User: The target is a DUF6916 domain-containing protein from Gammaproteobacteria.

Target sequence: MSKGASVVKLTSSLFEDLIGQDVEVFTADGKHKLNELQVDAIDECKLNSNEFEGFSVTLTAKSNFPLTDDTYTLKHQKLGEMPLFLSAYEKDKYQIIISIKKEA

Starting minibinder: GGVKIKVKRISENEIYALVEFESGETFDALFRFLPNGKVNTGIRQDQNLLAFNKLFKENYEEILEILLKIREEYLKEKAQ

Co-folded model of the target and the binder:
Amino acid sequence: MSKGASVVKLTSSLFEDLIGQDVEVFTADGKHKLNELQVDAIDECKLNSNEFEGFSVTLTAKSNFPLTDDTYTLKHQKLGEMPLFLSAYEKDKYQIIISIKKEA
Amino acid sequence: GGVKIKVKRISENEIYALVEFESGETFDALFRFLPNGKVNTGIRQDQNLLAFNKLFKENYEEILEILLKIREEYLKEKAQ
């Protein structure tokens, strides 16, 4: 049984299961809801190796409330409450990058 | 500036690097160039995300300038 499982590990497969679903975006402290973003796509990092794994998550905004590049708390049943850096790059489009160091 | 970037791995649109800020704080970070000319970033989940994000924002223009030069050199070498 998962003795340390209270912390959600952010894997590409976790986000793949979220494609088409909405995640809530809150201020970093988790207190104020700002927007909802639909998960669009997951792109694996070209640099992945046996020592490193990275991927990006592309999201589209549900409302016109603009989010500046910053840390926000994302909330979803499968994520829990997760602080992540969100970067805006097109109208209503945002990207999150996740990086994992693999054990040698 | 005071930001130092030591490249560990590089591809056409991604740079994985050790970043040292003027404070002496260091992070392993993945950088990705976006279509709009910006660079996005993500550090390992076991590092201090909030500290890195603050320093990244404070030093964004310097970091972008360094990363663009590294990418330009990489692309020139690949084209030859």

All structures and outcomes here are computed predictions, untested by experiment. What does the first step, N40S+G42F, do to the binder?

Advisor: It is predicted to bind much more weakly. Binder Asn40 originally hydrogen-bonds to target Gln95 and rests against Ser87 and Ile97, while binder Gly42 just grazes target Ile97 and Ser99. The variant cannot be placed reliably on the target. Serine may be too short or phenylalanine too bulky, but their effects cannot be separated. The starting design remains the template.

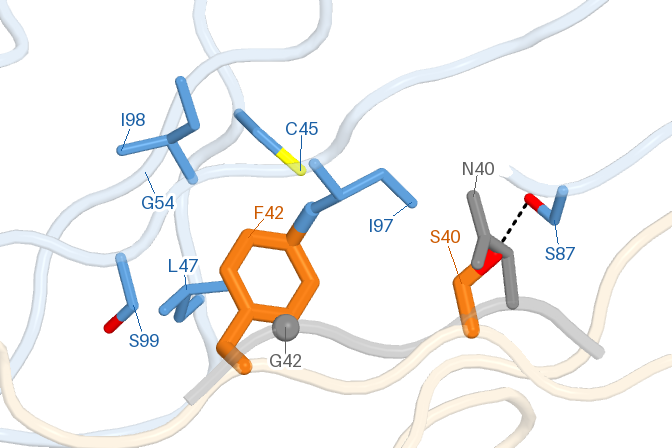
N40S+G42F, with old side chains in gray, new ones in orange, and target residues including Ser87, Ile97 and Ser99 in blue. Dashes in these pictures mark polar contacts in a single prediction; the text counts only contacts that most of the models share.

User: What about N53K?

Advisor: Predicted binding is far weaker, so the template stays. Asn53, on the binder's helix, hydrogen-bonds to target Thr71 and lies against Phe85. With lysine, no dependable complex emerges, suggesting that a long, charged side chain cannot replace the compact amide.

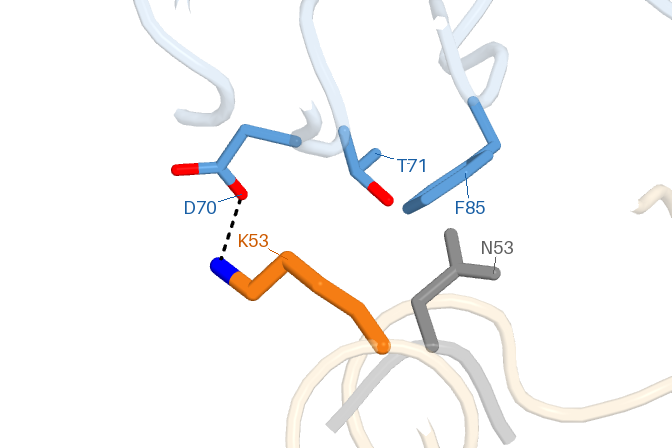
N53K with target Asp70, Thr71 and Phe85.

User: How does R32N+K38S fare?

Advisor: The pair is predicted to bind more weakly and is dropped. In the template, Arg32 hydrogen-bonds to target Ser56, and binder Lys38 forms a salt bridge with target Asp69 and a hydrogen bond to the Ala88 backbone. The variant docks differently: its Asn32 bonds to target Thr71, and its Ser38 only skims the target around Leu10 and Ile100. The original polar contacts may help set the orientation.

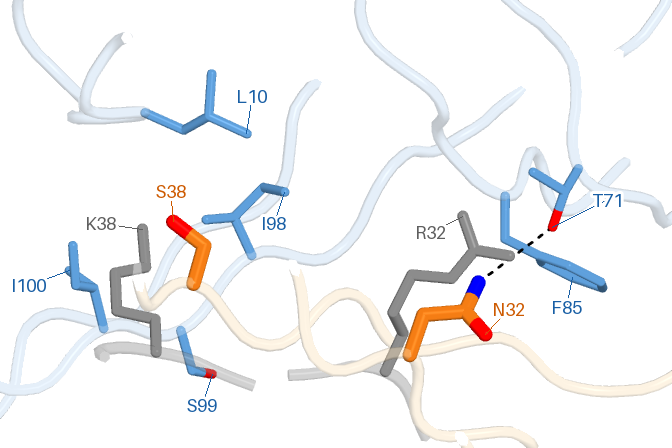
R32N+K38S near target Leu10, Thr71 and Ile100, with the old binder overlaid on the new pose.

User: And R32K alone?

Advisor: This one is predicted to bind more tightly. Lys32, on the binder's third strand, keeps the hydrogen bond to target Ser56. Elsewhere, binder Glu14 gains a bond to the target's Leu47 backbone, and binder Pro35 meets target Tyr89. The slimmer lysine may let the surfaces settle together. R32K enters the template.

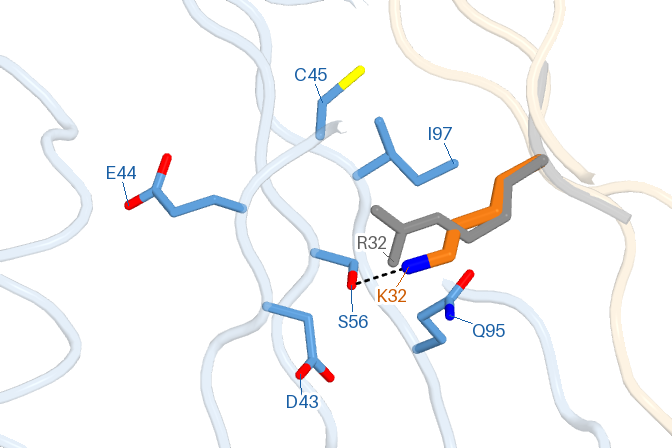
R32K beside target Cys45, Ser56 and Ile97.

User: What does Q45I do?

Advisor: It leaves predicted binding about the same. This binder loop residue loses contact with target Ile100, but still touches Leu10 and pairs with the Ser99 backbone. That hydrogen bond uses only main-chain atoms, which may explain the tolerance. The template keeps Gln45.

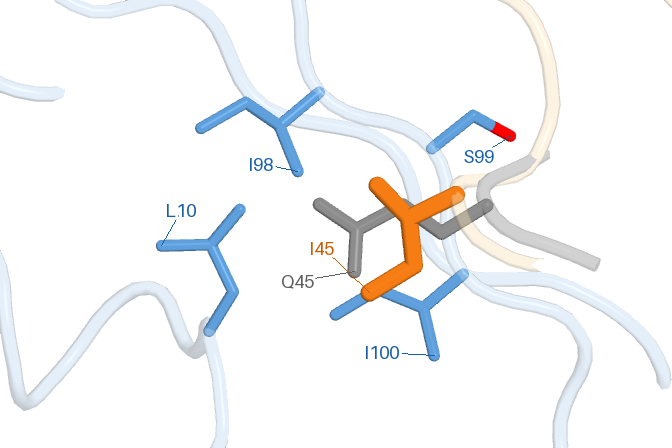
Q45I with target Leu10, Ser99 and Ile100.

User: What happens with N13D?

Advisor: Binding is predicted to be essentially unchanged. Asn13, in a binder loop, has no consistent target partner, whereas aspartate forms a salt bridge with target Lys46. Charge pairs often give little net benefit when water competes for them, which could apply here. The mutation is not kept.

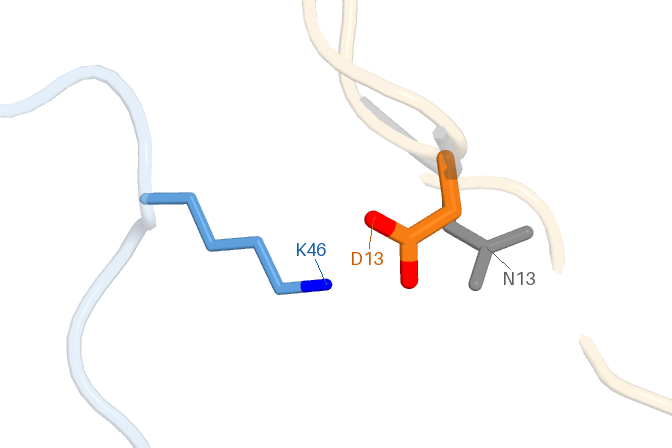
N13D beside target Lys46.

User: How about K38L+K57M?

Advisor: This variant is predicted to bind far more weakly. Binder Lys38 and Lys57 form salt bridges with target Asp69 and Asp70, respectively, which neither hydrophobic replacement can do. The binder shifts, putting its Leu38 against target Leu10 and Ile100 and its Met57 against target Gly54 and Phe55. That acidic loop probably needs polar partners to hold the binder in place. The template stands.

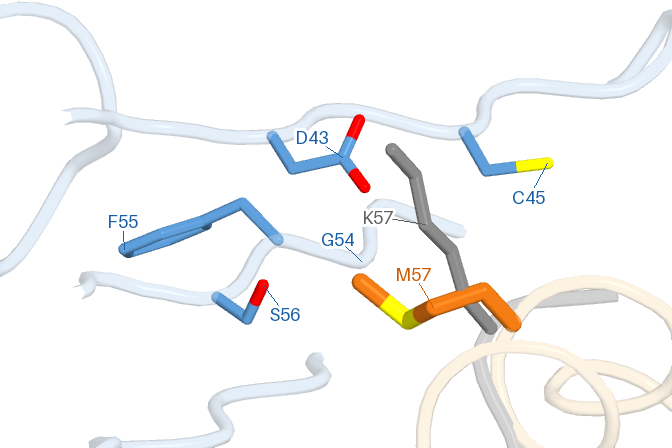
K57M near target Gly54 and Phe55, with the old binder overlaid on the new pose.

User: And N36M+K57R?

Advisor: Weaker binding is predicted, and neither mutation is adopted. Binder Asn36 sits in a loop against target Tyr89 and hydrogen-bonds to its backbone, while methionine finds no lasting contact. Binder Arg57 preserves the salt bridge to target Asp70 and also reaches Phe85. Losing the asparagine is the likelier cause, though this step does not isolate it.

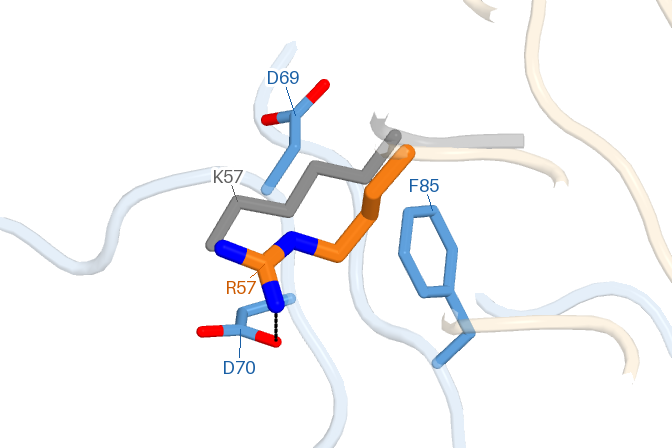
K57R with target Asp69, Asp70 and Phe85.

User: What is the effect of T41Y?

Advisor: The design is predicted to bind much more weakly. Thr41, on the binder's fourth strand, only brushes target Phe85 and Ile97. Tyrosine presses against that phenylalanine, as does binder Leu49, but binder Glu14 loses its bond to target Leu47 and binder Pro35 leaves target Tyr89. The large ring may gain local contact at the expense of the wider fit. The template retains Thr41.

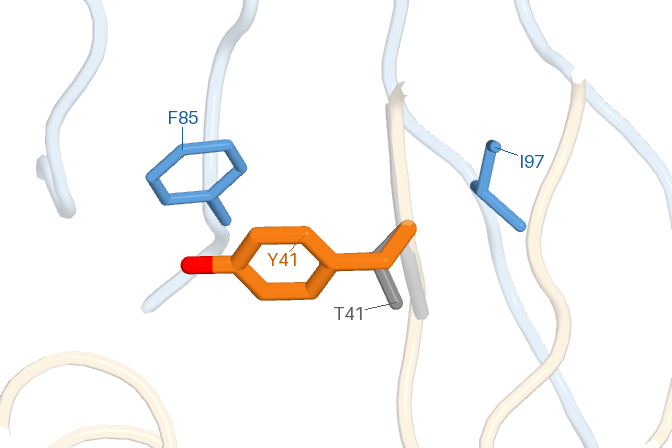
T41Y beside target Phe85 and Ile97.

User: What does E14D change?

Advisor: It weakens predicted binding. Glu14, on the binder's second strand, hydrogen-bonds to the backbone of target Lys46 and Leu47. Aspartate still touches target Cys45 and Leu47 but makes neither bond, and binder Lys32 also loses its bond to target Ser56. Since the charge is the same, reach appears to matter, and glutamate stays.

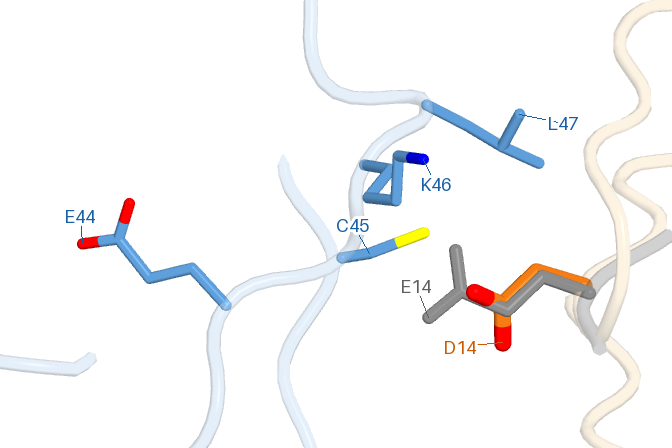
E14D with target Cys45, Lys46 and Leu47.

User: How does N40D+K57R compare with the template?

Advisor: It is predicted to bind far more weakly and is set aside. Binder Asp40 hydrogen-bonds to target Ser87 and Gln95 but lacks asparagine's bond to the Gln95 backbone, possibly because a carboxylate has no hydrogen to donate. Binder Arg57 keeps the bridge to target Asp70, while binder Glu14 loses its bond to target Leu47. N40D looks the more suspect, but neither mutation appears alone.

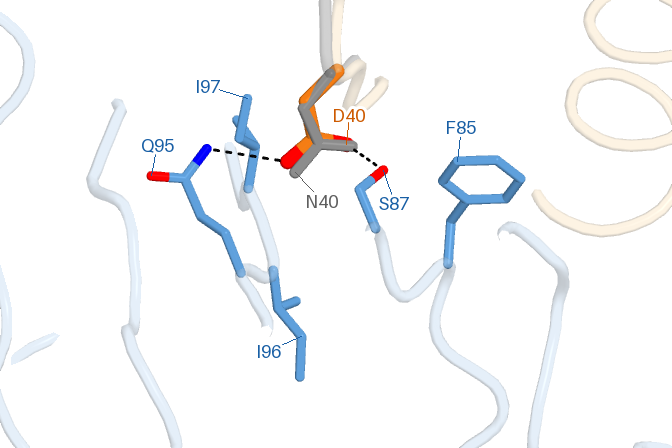
N40D among target Ser87, Gln95 and Ile97.

User: What about K32M+R44T?

Advisor: Tighter binding is predicted. Binder Met32 trades the hydrogen bond to target Ser56 for packing against Cys45, Phe55, Ser56 and Ile97, a largely nonpolar patch that plausibly suits it. Binder Thr44 touches target Ser99, Ile100 and Lys101, where arginine touches only Lys101, and removes a positive charge near that lysine. Binder Gln45 swaps its bond to target Ser99 for one to Val8. Either mutation could carry the gain, and both join the template.

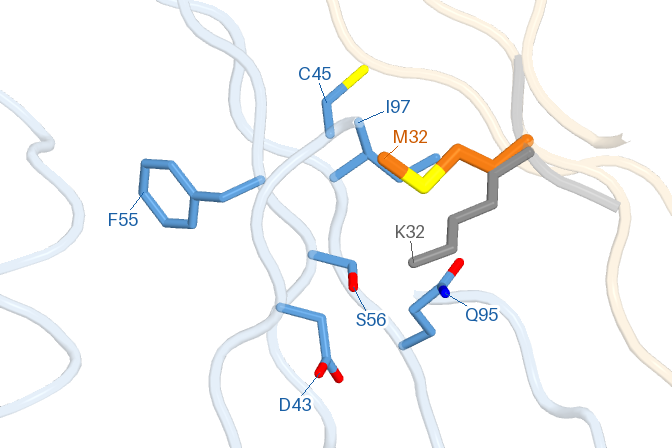
K32M with target Cys45, Phe55, Ser56 and Ile97.

User: And I43V+K57Y?

Advisor: That pair is predicted to bind much more weakly, leaving the template as it is. Binder Val43 gains a backbone hydrogen bond to target Ser99, but binder Tyr57 gives up the salt bridge to target Asp70 and scarcely reaches Asp69. Binder Glu14 and Gln45 also lose hydrogen bonds. An aromatic ring may suit the acidic loop poorly, although valine's share is unknown.

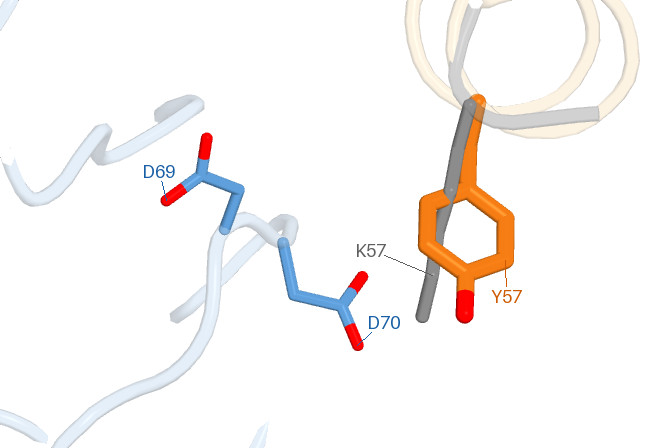
K57Y beside target Asp69 and Asp70.

User: What does K57Q do?

Advisor: The variant is predicted to bind about as tightly as the template. Glutamine replaces the salt bridge with hydrogen bonds to target Asp70 and the Asp69 backbone, and it touches Phe85. A positive charge thus seems dispensable here if polar contacts take its place. Binder Lys57 is retained.

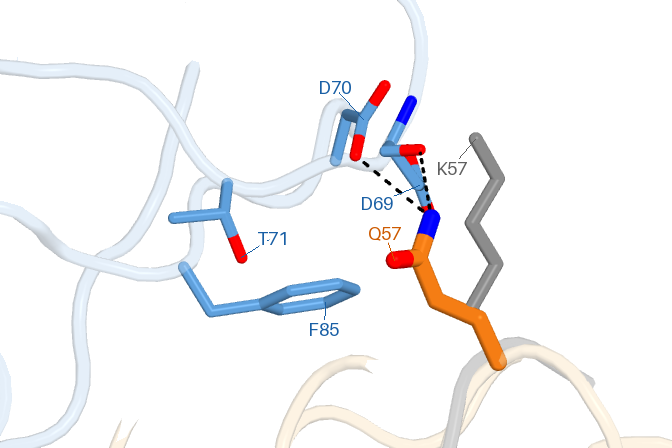
K57Q with target Asp69, Asp70 and Phe85.

User: How does L30P+F56L turn out?

Advisor: Predicted binding becomes far weaker. Binder Leu30 lies against target Cys45, Phe52 and Ile97, and proline exchanges the Cys45 contact for Ser99. Binder Leu56 still meets target Phe85, and binder Asp28 even gains a salt bridge to target Lys101, so the contacts explain little. Proline may distort the third strand, or leucine may cover less surface than phenylalanine. Both are discarded.

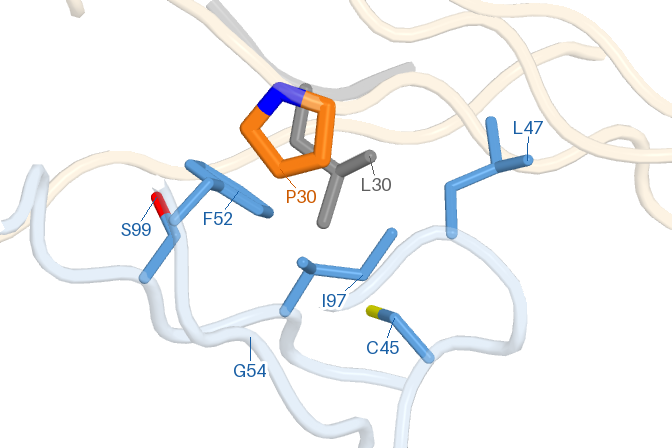
L30P near target Cys45, Phe52, Ile97 and Ser99.

User: And I43A?

Advisor: It is predicted to bind more tightly and becomes the template. Binder Ile43 hardly meets target Ser99, whereas alanine hydrogen-bonds to it through the backbone. Binder Gln45 also trades target Val8 for its earlier Ser99 pairing, and binder Asp28 bridges to target Lys101. A smaller side chain may let the fourth strand seat better. Valine makes the same backbone bond, so K57Y may mask a benefit in that earlier step.

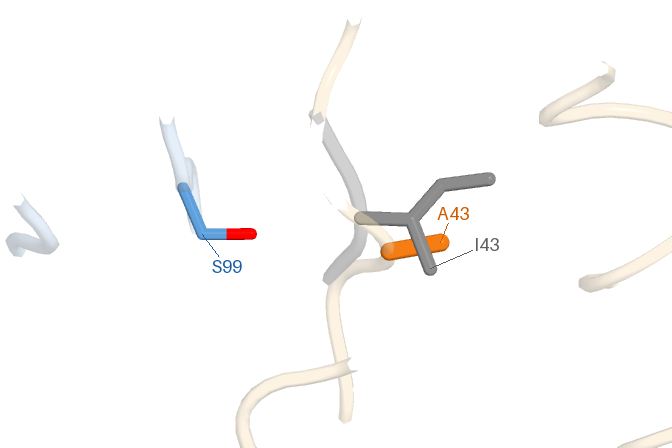
I43A beside target Ser99.

User: What happens with I15Y+N40K?

Advisor: Much weaker binding is predicted, and the template holds. Binder Ile15 has only marginal contact with target Leu47, while binder Asn40 fits against target Ser87, Gln95 and Ile97. The variant has no trustworthy docked structure to inspect. Every step replacing that asparagine fares badly, suggesting it matters, though a second mutation always accompanies the change.

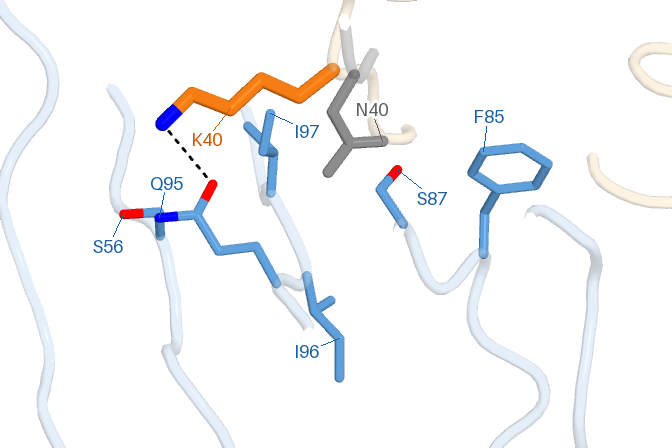
N40K among target Ser87, Gln95 and Ile97.

User: What about T44S?

Advisor: Predicted binding holds about level. Binder Thr44 rests against target Ser99 and Lys101, with a backbone hydrogen bond to the former. Serine bonds to the Lys101 backbone instead, and binder Gln45 picks up target Ile98. Either small hydroxyl residue seems acceptable, and threonine stays.

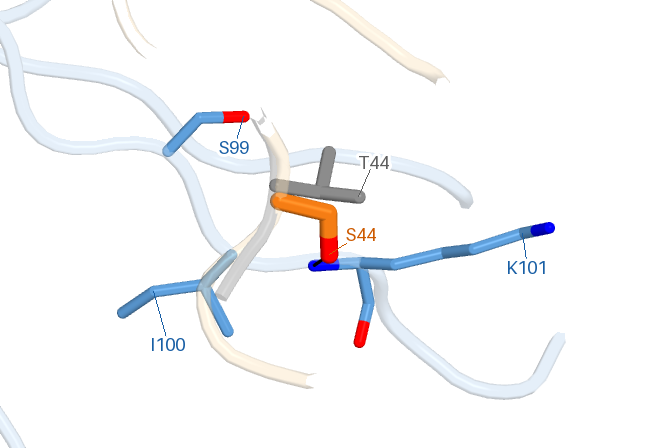
T44S with target Ser99, Ile100 and Lys101.

User: How does R9Y do?

Advisor: No appreciable change in binding is predicted. Arg9, on the binder's first strand, touches target Leu47 and hydrogen-bonds to its backbone. Tyrosine spreads across target Leu47, Ser49, Glu51 and Phe52, bonding to Ser49, and binder Lys8 gains a salt bridge to target Glu51. However, binder Asp28 comes near that same negative charge, and binder Gly42 loses its bond to target Ser99. The gains and losses may cancel, and the template keeps arginine.

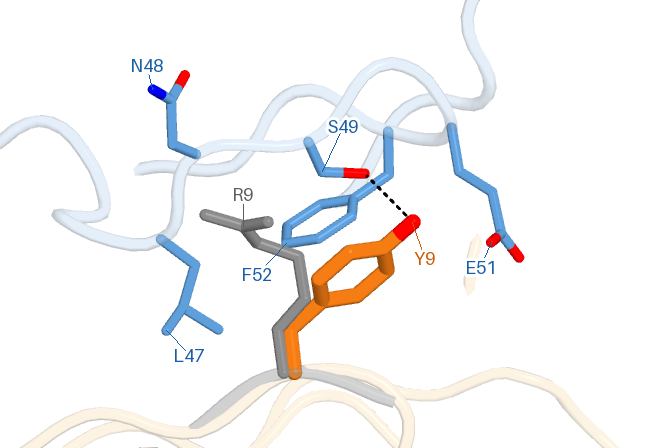
R9Y beside target Leu47, Ser49, Glu51 and Phe52.

User: Which design is best overall?

Advisor: The template carrying R32M+I43A+R44T relative to the start. It is predicted to bind far more tightly than the starting design, and its interface is modelled with confidence.

Its sequence: GGVKIKVKRISENEIYALVEFESGETFDALFMFLPNGKVNTGATQDQNLLAFNKLFKENYEEILEILLKIREEYLKEKAQ

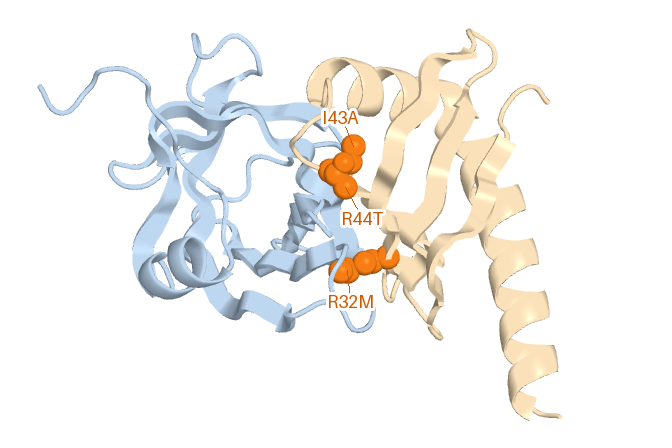
The whole final complex, with the target in pale blue, the binder in pale orange, and the side chains changed by R32M+I43A+R44T as orange spheres.

User: What does this target want from a binder?

Advisor: The predictions favor nonpolar packing held in register by well-placed polar groups. Binder Leu30 and Met32 cover the area around target Ile97, binder Tyr16 meets target Phe52, and binder Phe56 meets target Phe85.

Among the polar positions, single mutations support glutamate at binder position 14, long enough to reach the target's Lys46 backbone, and asparagine at 53 for target Thr71. Paired mutations suggest keeping binder Asn40 for target Gln95, Asn36 for target Tyr89 and Lys38 for target Asp69. At binder position 57, either lysine or glutamine can partner target Asp70.

Beside target Ser99 and Lys101, the predictions favor small residues that allow backbone pairing: alanine at binder position 43, threonine or serine at 44, and probably glycine at 42. They argue against a bulky ring at 41 and, less certainly, against one at 42, proline at 30, or hydrophobic residues facing the acidic loop. Extra contacts at binder positions 9 and 13 bring no predicted gain in binding.